Minibinder design against a bacterial asparaginase

Target sequence: MNKDIHFILTGGTIDSVFDPSADAVIVNKASVISEFIENKILPHADFSYEVLTMKDSRDITDHIREEIIRSITKCEKKNIVITHGTYTMAETACYLDGKTPPDKTIILTGSMFPLKGFSDSDAPFNLGFAIASAMALPSGIYIAMNGTVFKAQEALKDLKKARFTFKK

Starting binder: SERLEILKRALAKAQGGDVPKEVIKAVSQIIKELEAGPVPEDDADDPEFRRKLNLAFRILFGI

In silico complex, binder last:
């Protein structure tokens, strides 16, 4: 079975640390996603990683969304996982819809806690869930968050509950 | 609780930024509820306190 996945890394809380001097979550200068997967999970799969940007999702522009589309389009792998901040993840998923090759399976994921520095982080679970979803789902664009798969147009972030849910 | 104090400083910092008002309000309300009862020295000793504290962090930290 072809388990190949290409990761496009864009920052967000998943790729951040809490900085005590700033009293805030700050996006990492360098991504920590690939070292986590390759060194801690040791996958039986051929993964590749592209750090496209390292931003809070509120700083993700349509120019950056066009760069994501270009990276997906030139990628030979069918399965794409995008790590993305949570405020505008649904916006990005909707932006990609209809603008990417139709044979790709594209999963956006992220987390509410940083991958590093938090024992209670949701990041390891969300990464594993997104990887499994990429291998199992038909071609399309999805958000994989909170143990749930959403089609691109179905998801919203519930700010008060800090989770993704279905639109009405 | 040291983590509660971290949360309060992070909330104060967020009030000066571009964090949505709903987020500020929700975290403020959780802090109020946590401080209305006993505050454990270590939040690992009180699972309900820890669960609420973790929820507040999740609300504030998701960027």

Structures and binding changes alike come from a computational model that predicts and scores interfaces, not from measurement.

1. The first candidate carries L55F, I59L and I63R. In helix 3, L55 grazes target K161 and I59 contacts target K160, while the terminal I63 lies against target T13, V25 and D56. Predicted binding is improved, and this becomes the template for further edits. F55 settles against target K161, L59 adds target A162, and R63 forms a salt bridge with target D56 and backbone hydrogen bonds with target T86 and Y87. Any of these could contribute.

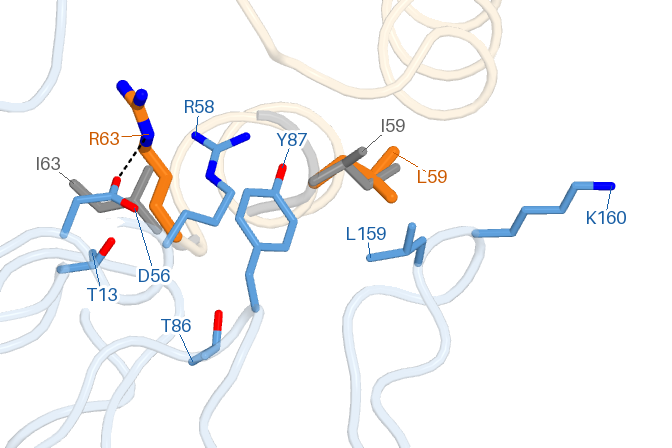
I63R and I59L near target D56, Y87 and K160, with old side chains gray, new ones orange and target residues blue. Only one of the repeated predictions is pictured each time, with dashes for its possible hydrogen bonds; the text follows the consensus of the predictions, so the two can differ.

2. R9Y and A10V alter helix 1, where R9 pairs with target D23 and A10 brushes target F18 and D23. F61L replaces a ring resting on target F18, V25 and F118. The candidate ranks far worse, with no reliable pose. Losing both a salt bridge and aromatic packing may be responsible.

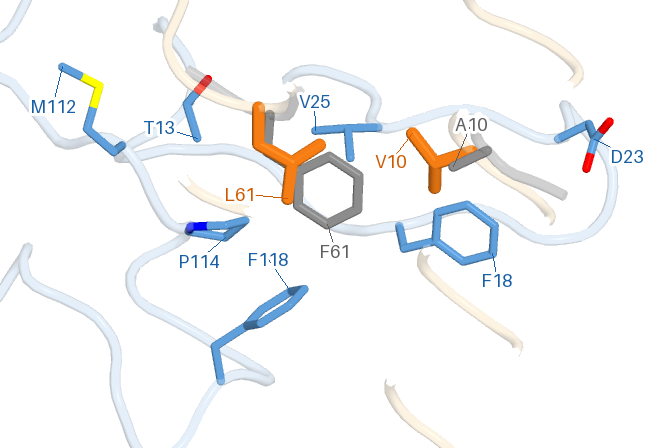
F61L and A10V with target F18, D23, V25 and F118.

3. R3W, A10L, V23I and R63M come together. R3 has no lasting contact, A10 only slight ones, V23 touches target L159, and R63 pairs with target D56. Predicted binding is reduced. L10, I23 and M63 all add packing, which apparently cannot offset the lost salt bridge and hydrogen bonds.

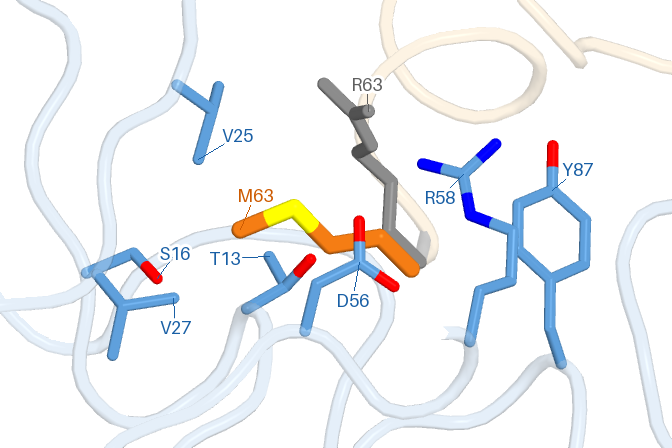
R63M with target T13, V25, V27, D56 and Y87.

4. G62A adds a methyl group to the terminal loop, where the G62 backbone hydrogen-bonds to target M112 and K157. The edit is predicted to be strongly deleterious. A62 makes neither bond, and binder R63 loses its bonds to target T86. In this template, the methyl may push the tail out of position.

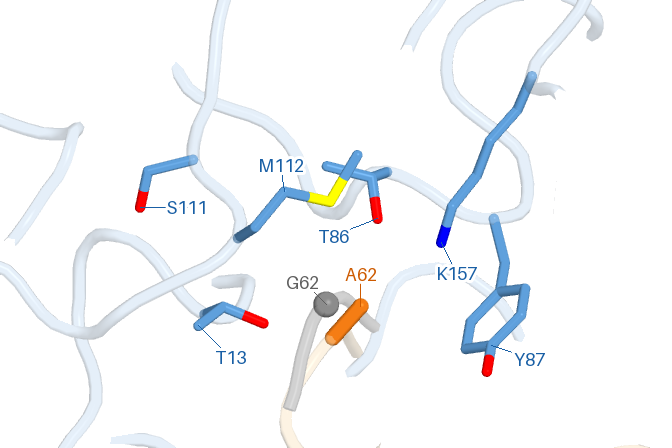
G62A with target T86, M112 and K157.

5. R63F replaces the arginine paired with target D56. This candidate is a poorer predicted binder. The ring contacts target G12, T13, V25, V27, D56 and Y87, but the salt bridge is gone. As with methionine, broader packing seems a poor substitute for positive charge here.

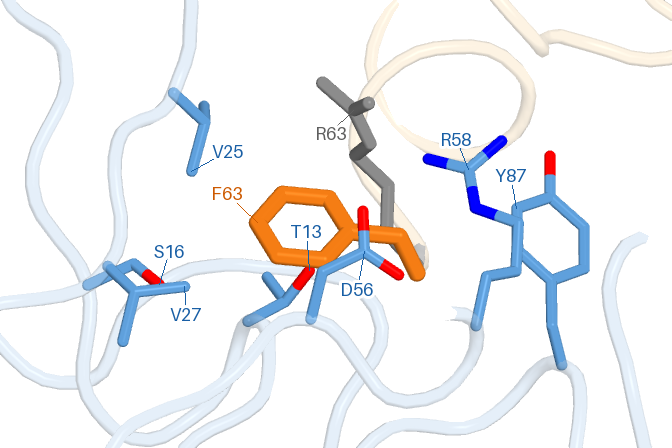
R63F with target T13, V25, V27, D56 and Y87.

6. The edits are D18E, P20D, E22A and R50F. In the loop after helix 1, D18 pairs with target R58 and P20 rests on target Y87 and L159. E22 also touches target L159, and R50 pairs with target D120. Predicted binding is greatly reduced, and the model cannot place the binder confidently. A carboxylate in place of proline may suit the nonpolar patch badly, though the edits cannot be separated.

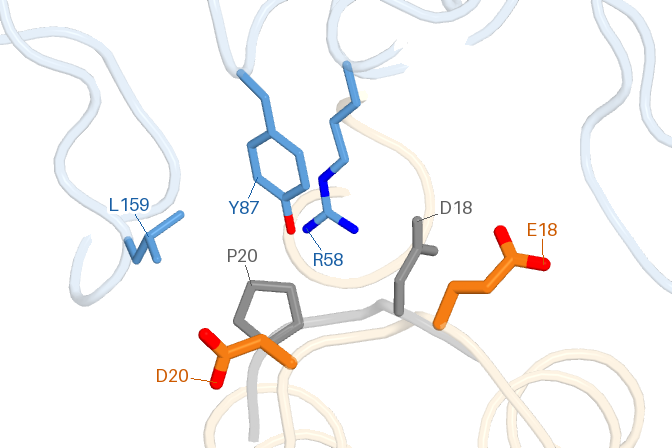
P20D and D18E with target R58, Y87 and L159.

7. L59N puts an amide where leucine contacts target K160 and A162. The candidate ranks worse. N59 hydrogen-bonds to the backbone of target L159 but leaves target K160, and binder I6, R9 and P20 each lose packing. The site probably prefers a nonpolar side chain along the lysine's hydrocarbon stem.

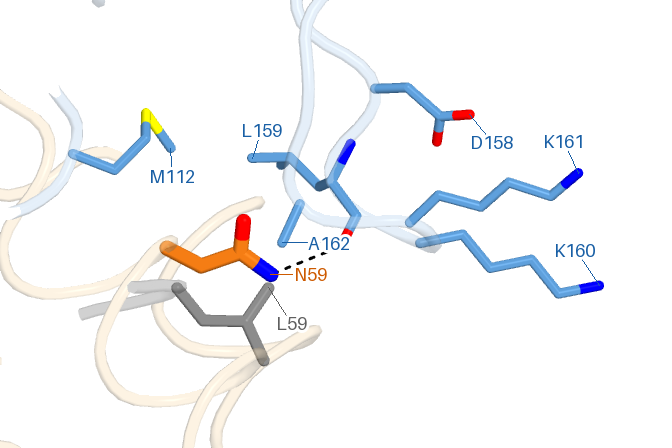
L59N with target L159, K160 and A162.

8. R9E, P20E and R58H change three binder residues: R9 pairs with target D23, P20 touches target Y87 and L159, and R58 lies on target M112 and F113. This combination is predicted to bind far worse. No dependable pose emerges, perhaps because three separate contact patches are disturbed at once.

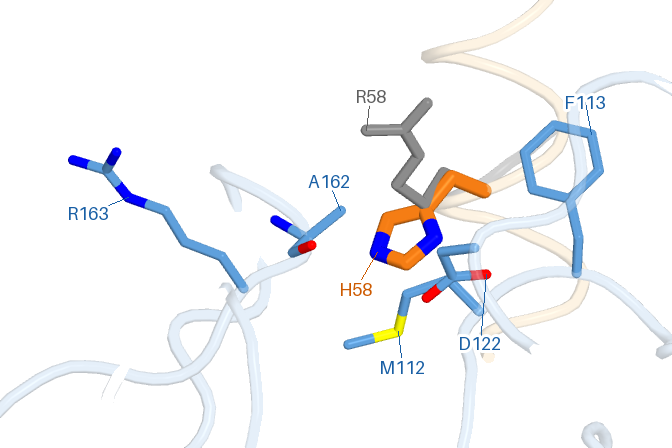
R58H, laid onto the template's pose, with target M112, F113 and A162.

9. L59E introduces a negative charge where leucine meets target K160 and A162. Predicted binding is sharply reduced, and the pose is uncertain. Nearby lysines do not guarantee a useful salt bridge; as with asparagine, the likely cost is lost nonpolar packing.

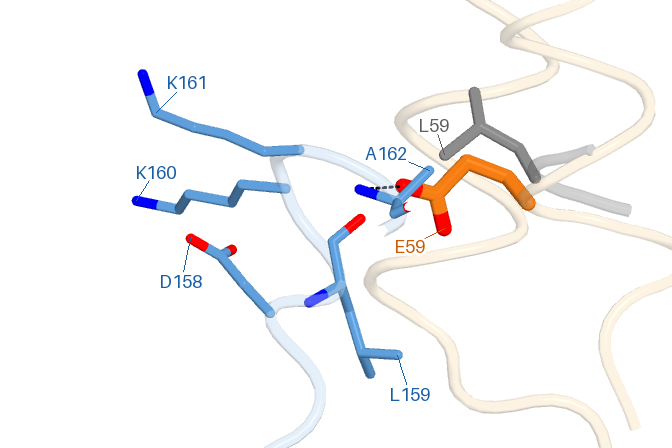
L59E with target K160, K161 and A162.

10. R9E, now alone, reverses the charge of the residue paired with target D23. The edit is predicted to be deleterious. E9 sits close to that aspartate, so repulsion probably replaces attraction.

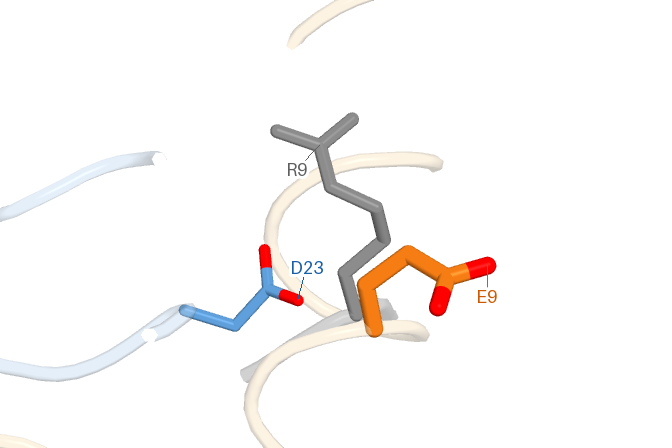
R9E with target D23.

11. V19E changes a loop valine that only skims target R58 and Y87. The candidate ranks better and becomes the template. E19 forms a salt bridge with target R58 and a hydrogen bond with target Y87. The longer, acidic side chain appears to engage two polar groups that valine could not use.

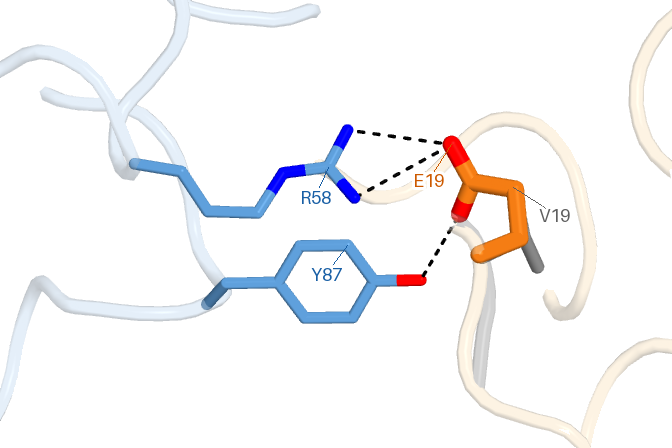
V19E with target R58 and Y87.

12. This candidate combines K8E, K21S, E22D and G62A. K8 and K21 have no stable contacts, E22 in helix 2 touches target L159, and G62 bonds to target M112 and K157. It is a much poorer predicted binder. The pose shifts: D22 loses contact, A62 packs against target M112 without either hydrogen bond, and binder I6 and R9 leave target F18 and D23. The contacts do not reveal which edit drives the shift.

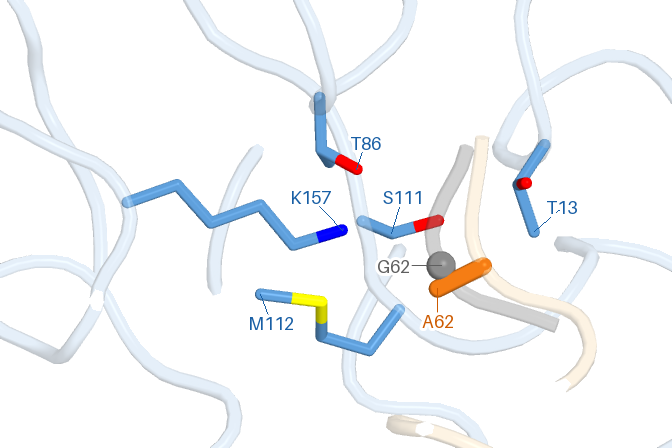
G62A with target T13, M112 and K157.

13. R3T, R9I, K13W and R50N each remove a positive charge. R9 and K13 contact target D23, while R3 grazes target D120 and R50 pairs with it. Predicted binding is greatly reduced, with no trustworthy pose. Leaving both aspartates without their salt bridges is a plausible cause.

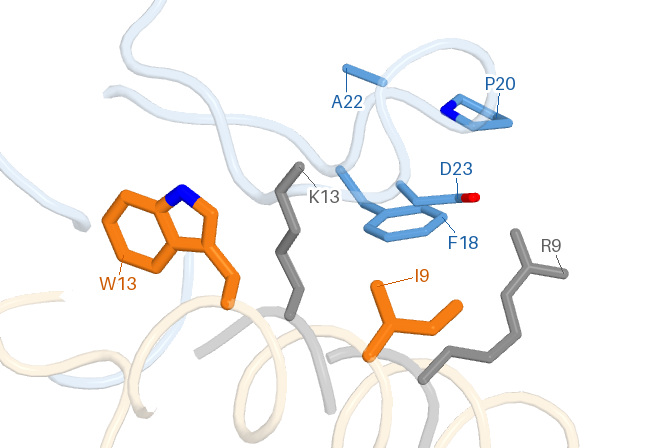
K13W and R9I with target F18, A22 and D23.

14. F61K replaces the ring that sits among target F18, V25 and F118. The result ranks far worse, and its placement is unreliable. Lysine brings a charge into a hydrophobic pocket and, like leucine, probably cannot reproduce the ring's packing.

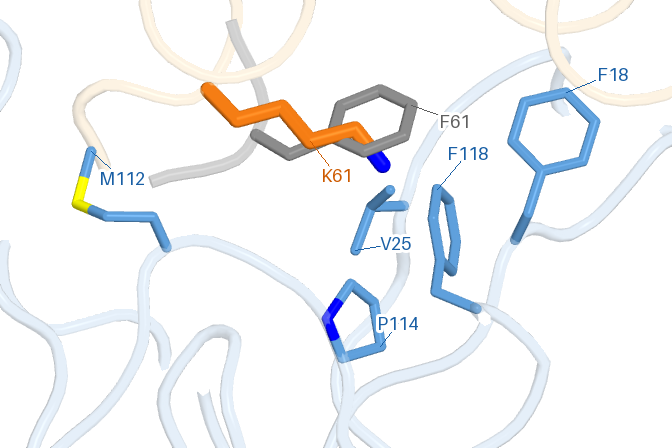
F61K with target F18, V25 and F118.

15. The edits are E19D, F57W, F61V and G62D. E19 engages target R58 and Y87, F57 touches target F113, F61 occupies the hydrophobic pocket, and G62 bonds to target M112 and K157. The candidate is predicted to bind far worse and has no convincing pose. Valine may underfill the pocket and aspartate may crowd the tail, but no edit is isolated.

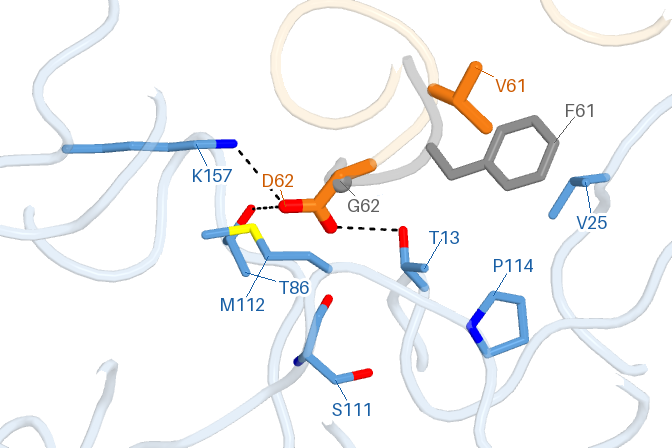
G62D and F61V with target T13, V25, M112 and K157.

16. K25R, N54R, L59M and G62A are made together. K25 has no persistent contact, N54 touches target F113 and hydrogen-bonds to target D120, L59 contacts target K160 and A162, and G62 bonds to target M112 and K157. Predicted binding is improved, and all four edits are kept. R54 forms a salt bridge with target D120, as binder R50 loses its own, and also bonds to that aspartate's backbone. M59 stays on target K160, and R25 makes no steady contact. A62 packs against target M112 and, unlike before, keeps the bond to target K157, suggesting that alanine's effect depends on the surrounding sequence. No single edit can be credited.

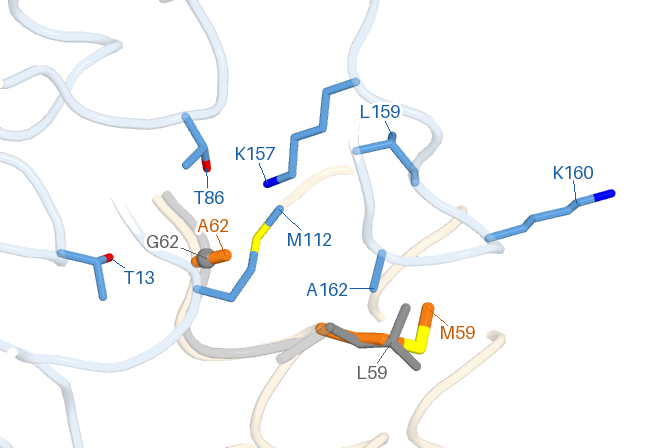
G62A and L59M with target M112, K157 and K160.

Candidate 16 is the best overall. It ranks far better than the start, has a confidently predicted interface, and carries V19E, K25R, N54R, L55F, I59M, G62A and I63R.

Final binder: SERLEILKRALAKAQGGDEPKEVIRAVSQIIKELEAGPVPEDDADDPEFRRKLRFAFRMLFAR

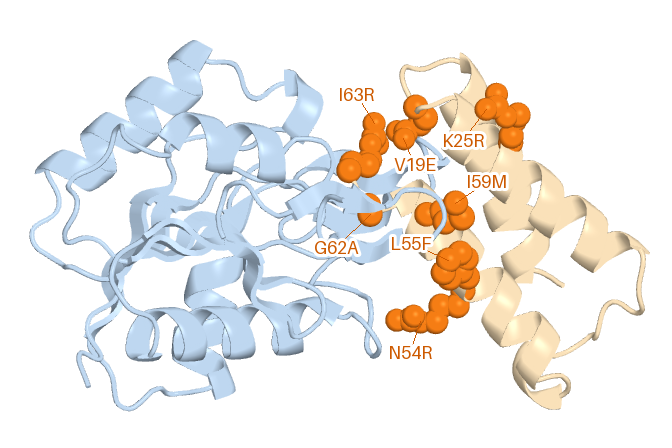
The final complex, with the target pale blue, the binder pale orange and side chains that differ from the start as orange spheres.

The predictions favor a binder with a hydrophobic center in helix 3, flanked by complementary charges. Phenylalanine suits binder position 61, among target F18, V25, F113 and F118, and every candidate replacing it ranks far worse. Position 59 favors a nonpolar side chain, such as leucine or methionine, against target K160. Binder F55, F57 and R58 extend the packing, and P20 and V23 cover target L159, though none is tested alone.

Around that center, the model favors arginine at binder positions 9 and 63, facing target D23 and D56, and glutamate at 19, facing target R58 and Y87. Arginine at 54 pairs with target D120, with support only from a combined edit. Position 62 appears to need a small residue that preserves the backbone bond to target K157, and alanine is tolerated in only one of the contexts tried. The predictions argue against an acid at 9, asparagine or glutamate at 59, a charge at 61, and trading the salt bridge at 63 for nonpolar bulk.